The target is a 4-hydroxybenzoyl-CoA thioesterase from Alphaproteobacteria, with the sequence: MPRHLHPIRVYYEDTDAGGIVYHSCYLNFAERARTEMVRDLGISQQSLLQEGTAFAVRRAVVDFLRPARLDDLLTVETELCSVGGASLDLAQTIRRNDDGTELVRIEVRLGYITLSGRPTRLPAAMRDLFGTWISERQ

The starting design is a minibinder of 83 residues: GSSPAYEIQVQLVKSPNLGTMVAVKAEDPDGIRIILIFDVAPDPSPEVLDEIFEEVRRELKKRGATEEDLAEFDRQAEELKRR

The site centres on a target strand running from Val57 to Phe64, with Leu65 in the following loop, His23 and Leu27 on a nearby helix, and Glu107 on another strand. The binder's third strand pairs with the target strand through backbone hydrogen bonds, while its first helix faces the target's Arg59 and Asp63. All structures and effects on binding described here come from computation, not experiment. Each design alters the best binder so far, called the parent sequence, and is compared with it.

Q: What does I35L do in the binder's pairing strand?

A: It is predicted to boost binding. Like isoleucine, Leu35 forms a backbone hydrogen bond with target Val62 and rests against Phe64. Nearby, binder Ile37 gains a contact with target Ala60. Moving the side chain's branch point outward may let the strand settle more snugly. I35L joins the parent sequence.

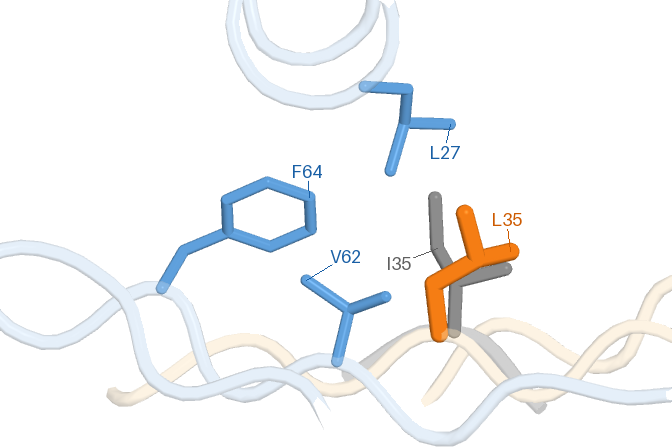
I35L beside target Leu27, Val62 and Phe64, with the old side chain gray, the new one orange and target residues blue. These views use one predicted model apiece and draw its polar contacts as dashes; the text follows the consensus of the predictions, so the two can differ.

Q: What happens with R63M, on the binder's first helix?

A: Predicted affinity decreases sharply. Binder Arg63 forms a salt bridge with target Asp63, whereas methionine, long but uncharged, finds no lasting contact. Binder Arg33 and Ile37 also lose their packing against the target. The charge pair probably helps hold the helix in place.

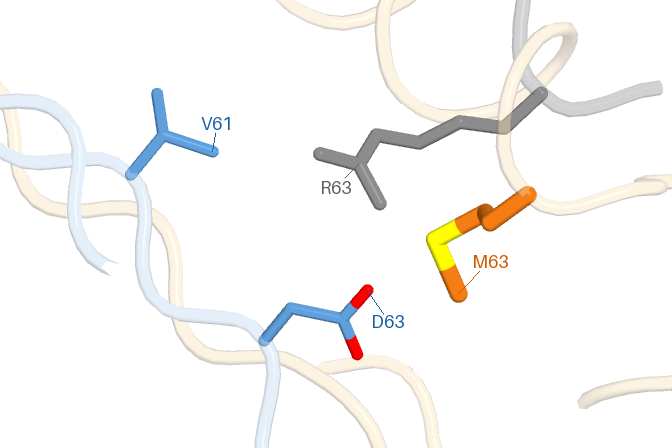
R63M with target Val61 and Asp63.

Q: How does R33H, near the start of the pairing strand, fare?

A: The predicted effect is negative. Histidine keeps arginine's contacts with target His23 and Phe64, including the backbone bond to Phe64. Elsewhere, binder Glu59 gains a salt bridge to target Arg59, and the Ile37 contact with target Ala60 goes. These shifts offer no clear explanation, though histidine does give up most of the positive charge.

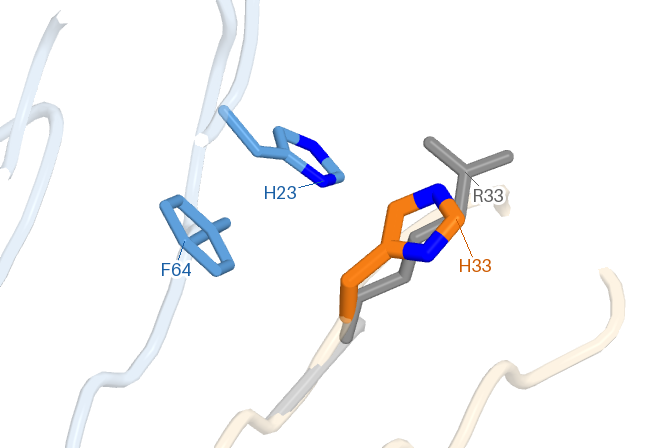
R33H with target His23 and Phe64.

Q: What comes of L35K?

A: The binder is much less likely to bind, by the model. Lys35 keeps the backbone bond to target Val62 but loses leucine's packing on Phe64, and a new hydrogen bond from binder Arg33 to target His23 does not compensate. A charged amine is probably costly on this hydrophobic patch.

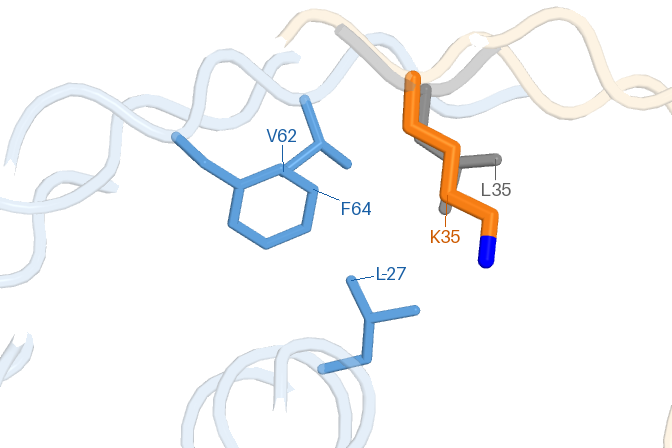
L35K with target Leu27, Val62 and Phe64.

Q: What is the effect of I34P, within the pairing strand?

A: It is predicted to be strongly deleterious. Ile34 only grazes target Val62 and Asp63. With proline, the binder shifts, and Pro34 packs and forms a backbone bond with target Phe64. Meanwhile, binder Arg33, Leu35 and Ile37 lose their backbone bonds to the target. Proline has no amide hydrogen and restricts the backbone, which likely disrupts the original pairing.

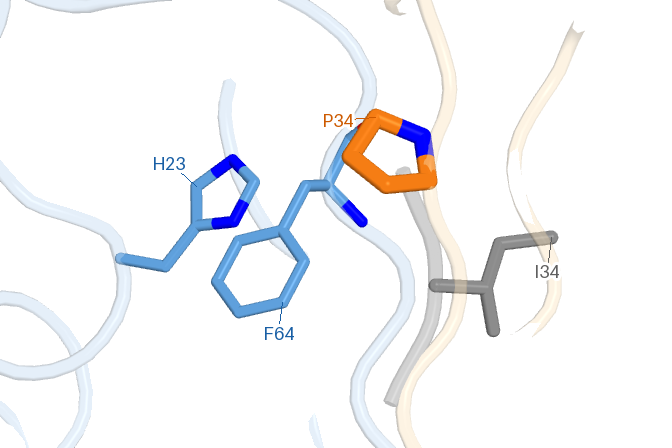
I34P with target His23 and Phe64, the old binder laid onto the new pose.

Q: And I37Y, further along that strand?

A: It is predicted to diminish binding. Tyr37 retains isoleucine's backbone bond and packing with target Ala60, and also reaches Val57. The added contact brings no benefit, perhaps because the bulky ring and its hydroxyl fit this spot less well than a compact aliphatic group.

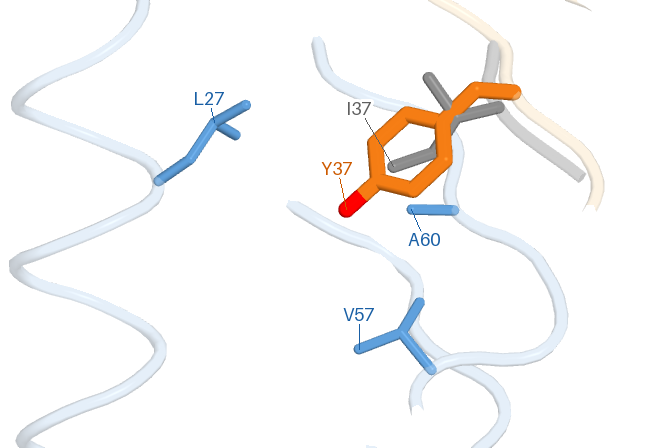
I37Y with target Leu27, Val57 and Ala60.

Q: What does R63D do on the binder's helix?

A: The predicted effect is strongly negative. The model finds no reliable placement for the binder, so new contacts cannot be read. The change swaps the salt-bridge partner of target Asp63 for another acid, plausibly turning attraction into repulsion.

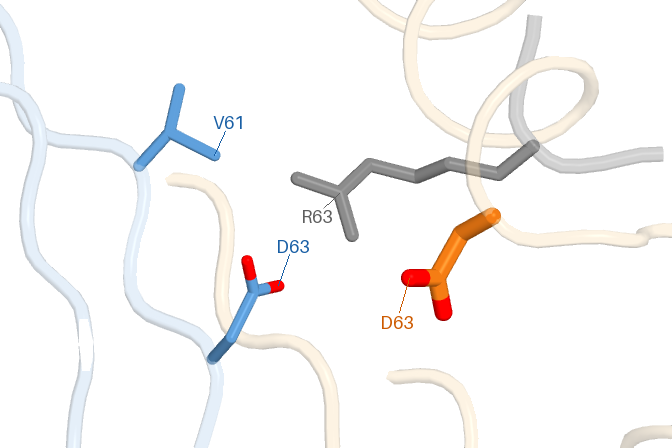
R63D with target Val61 and Asp63.

Q: How do R33S/L35Y perform together?

A: Predicted affinity decreases. Both strand positions keep their backbone bonds and still touch target Phe64, but the short Ser33 lacks arginine's contact with His23. Binder Ile37 also stops packing on target Ala60. Neither change is tested alone, so the cost cannot be assigned to one.

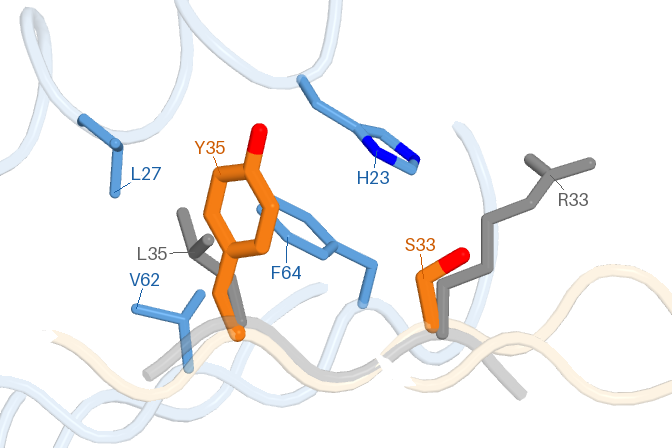
R33S/L35Y with target His23, Leu27, Val62 and Phe64.

Q: What about R63Y?

A: This design is less likely to bind, by the model. Tyr63 lies against target Asp63 but cannot form a salt bridge. Binder Arg33 takes up that bridge, leaving its packing on target His23 and Phe64 to binder Ile32. This rearrangement may be why the predicted loss is milder than with methionine or aspartate.

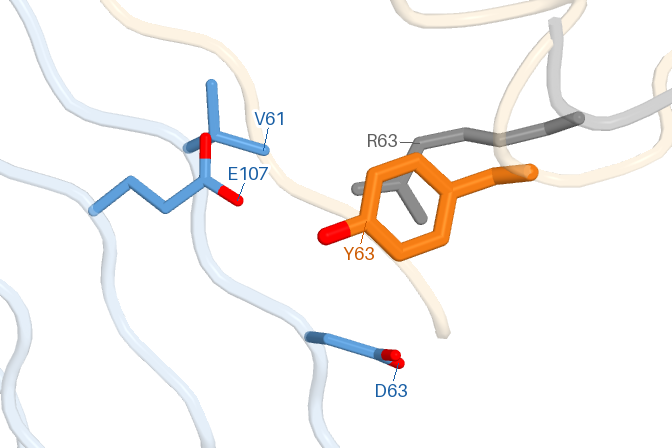
R63Y with target Val61, Asp63 and Glu107.

Q: How does R63E turn out?

A: It is predicted to diminish binding greatly, and the binder has no dependable position on the target. Glutamate is longer than aspartate, but would likewise offer target Asp63 a negative charge where arginine supplies a positive one.

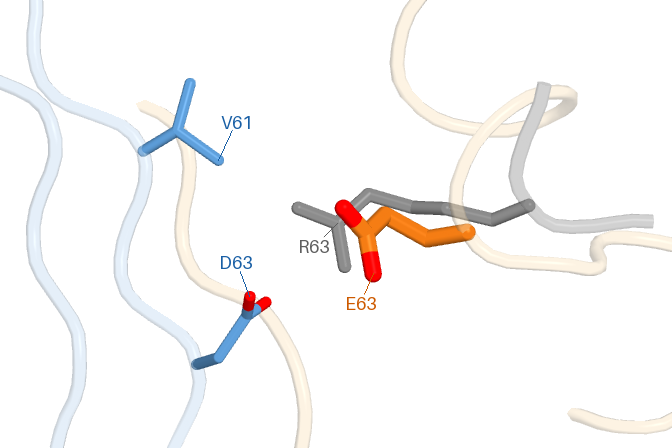
R63E with target Val61 and Asp63.

Q: What follows from R63Q?

A: Predicted affinity decreases steeply, and the model cannot settle on a bound arrangement. Glutamine can donate hydrogen bonds and would not repel target Asp63. The result suggests that polarity alone cannot stand in for arginine's charge and reach.

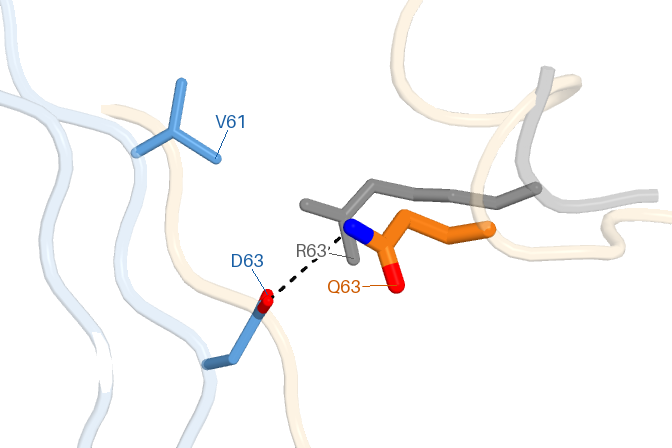
R63Q with target Val61 and Asp63.

Q: What does the pair I32F/R63L do?

A: The combination is predicted to be highly deleterious. At the strand's start, Ile32 only brushes target Phe64 and Leu65, while Phe32 packs against Leu65. On the helix, Leu63 loses the salt bridge to target Asp63 and makes no stable contact. The other changes at position 63 make the missing bridge the likely cause, but the separate effect of I32F is unknown.

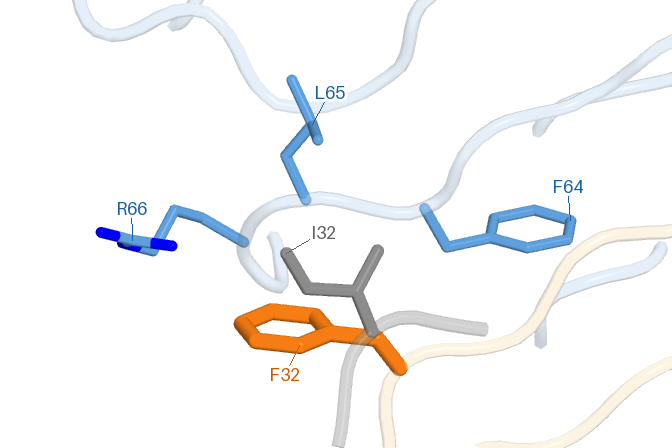
I32F with target Phe64, Leu65 and Arg66.

Q: What is the result of R33Y?

A: The predicted effect is negative. Tyrosine preserves the packing on target His23 and Phe64 and the backbone bond. As with histidine, binder Glu59 gains a bridge to target Arg59 and binder Ile37 loses its packing on Ala60. Two different rings thus keep the local contacts yet fall short, hinting that arginine's charge or flexibility matters.

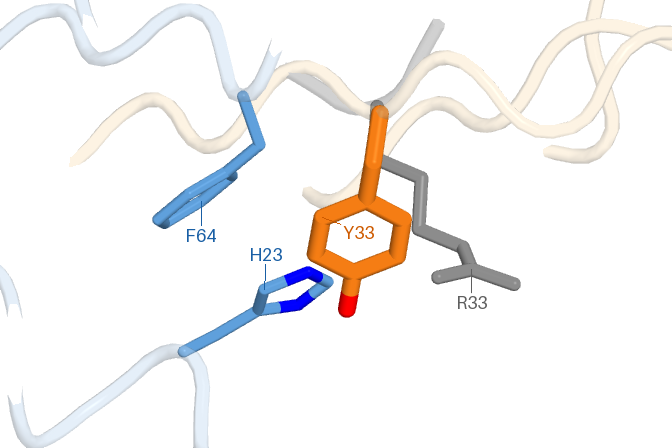
R33Y with target His23 and Phe64.

Q: What does N17K, in a binder loop, do?

A: Predicted affinity increases substantially. Neither asparagine nor lysine makes a sustained target contact here, but the interface shifts. Binder Ile32 takes over from Arg33 in packing on target His23 and Phe64, and its backbone forms a hydrogen bond with His23.

The effect appears indirect, perhaps through loop shape or overall charge, and the contacts do not reveal how. Binder Ile37 loses its packing on target Ala60 here too, so that contact is a poor guide to outcomes. The parent sequence now carries N17K/I35L.

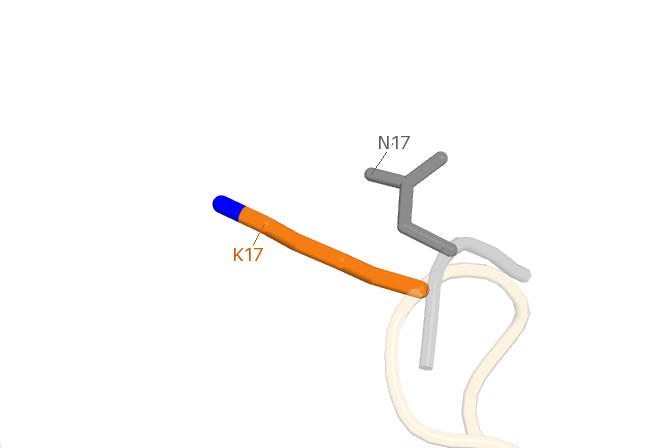
N17K, with no target residue close enough to be drawn.

Q: How does R33L fare in this parent sequence?

A: It is predicted to diminish binding. Arg33 now forms a hydrogen bond to the backbone of target Leu65, which leucine does not keep. Leu33 holds the backbone bond to Phe64 and packs on His23 and Phe64, while binder Ile32 loses its contacts with both. The two neighbours seem to compete for one patch.

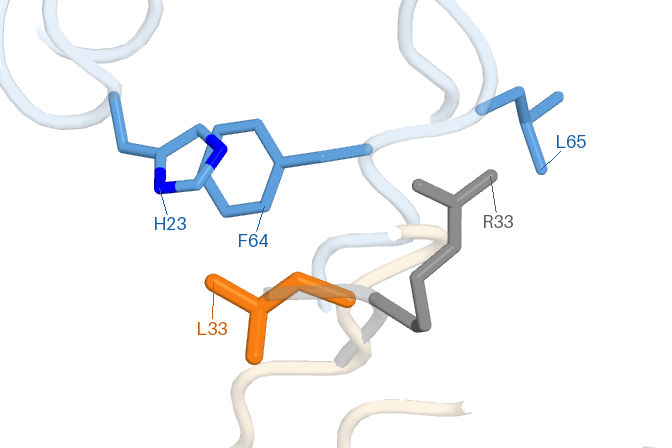
R33L with target His23, Phe64 and Leu65.

Q: And R33E?

A: Predicted affinity decreases. Glu33 loses the bond to target Leu65, packs on His23 and Phe64, and forms a hydrogen bond with His23. Binder Ile32 gives up its hold on those two residues and moves against Leu65. That displacement may contribute, as may placing an acid near target Asp63.

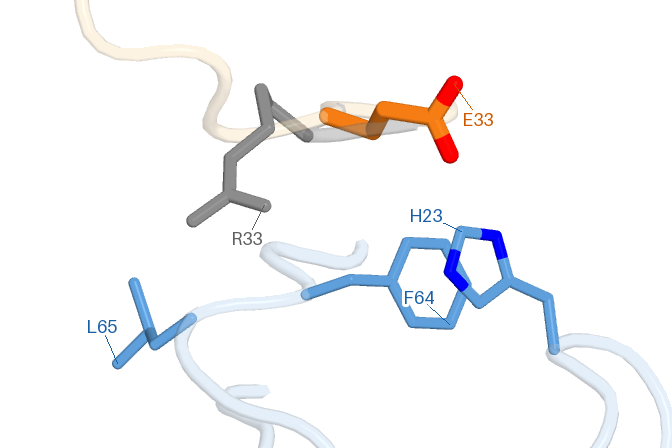
R33E with target His23, Phe64 and Leu65.

Q: What happens with R33K?

A: The change is predicted to be neutral. Lys33 keeps the backbone bond to target Phe64 and leaves binder Ile32 in place, although the bond to target Leu65 disappears. That bond therefore seems dispensable, and a long, positively charged side chain appears to be what counts. The parent sequence keeps arginine.

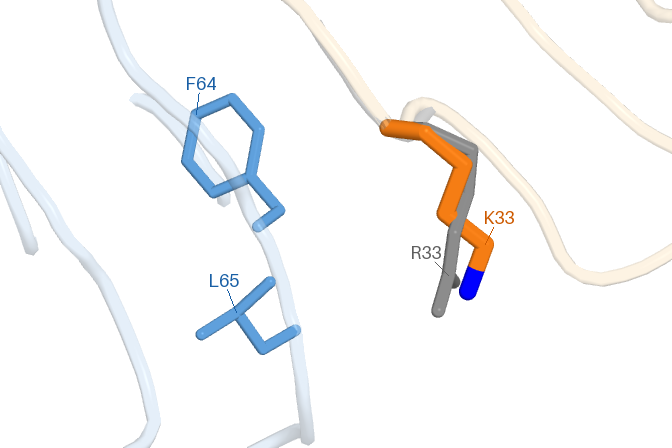
R33K with target Phe64 and Leu65.

Q: What do L36I/D39N do in the pairing strand?

A: Together they are predicted to be beneficial. Ile36 packs on target Val61, as leucine does. Asn39 keeps aspartate's backbone bond and packing with target Arg58, but trades the salt bridge for a hydrogen bond. Binder Ile37 regains its contact with target Ala60.

Isoleucine's preference for strands could help, as could asparagine being easier to shield from water than a charged acid. Neither change can be credited alone, and both are kept.

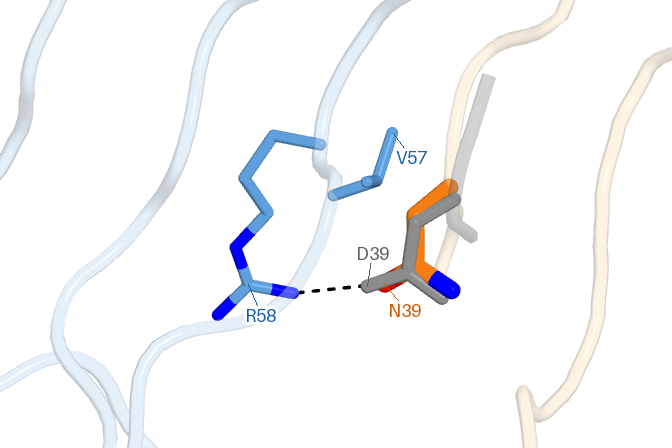
D39N with target Val57 and Arg58.

The best design overall carries N17K/I35L/L36I/D39N. Its interface is modelled with confidence, and it is predicted to bind far better than the starting design.

Its sequence is: GSSPAYEIQVQLVKSPKLGTMVAVKAEDPDGIRILIIFNVAPDPSPEVLDEIFEEVRRELKKRGATEEDLAEFDRQAEELKRR

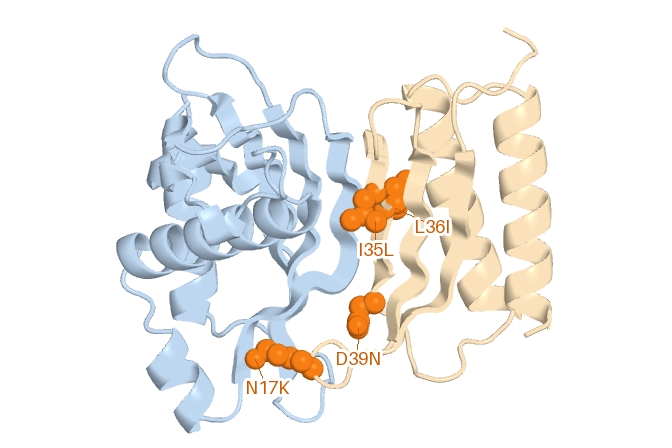
The final complex, with the target pale blue, the binder pale orange and side chains that differ from the start as orange spheres.

Q: What does this target want from a binder?

A: The predictions favor an uninterrupted strand, with binder positions 33, 35, 37 and 39 making backbone bonds to target Phe64, Val62, Ala60 and Arg58, respectively. Aliphatic side chains suit much of it: Ile32 against target His23 and Phe64, leucine at 35, and Ile37 against Ala60. Position 33 does best with arginine or lysine. Ile36 on target Val61 and Asn39 on Arg58 are favored as a pair, and lysine at loop position 17 helps without touching the target.

On the binder's helix, the predictions favor arginine at 63 over every replacement tried, and in the final model it bridges both target Asp63 and Glu107. Binder Glu55 and Glu59 pair with target Arg59, which binder Phe38 also packs against, though these three positions are untested.

The changes to avoid, by the model, are neutral or acidic residues at binder positions 33 and 63, proline at 34, lysine at 35 and tyrosine at 37. An extra contact alone is no assurance of better predicted binding.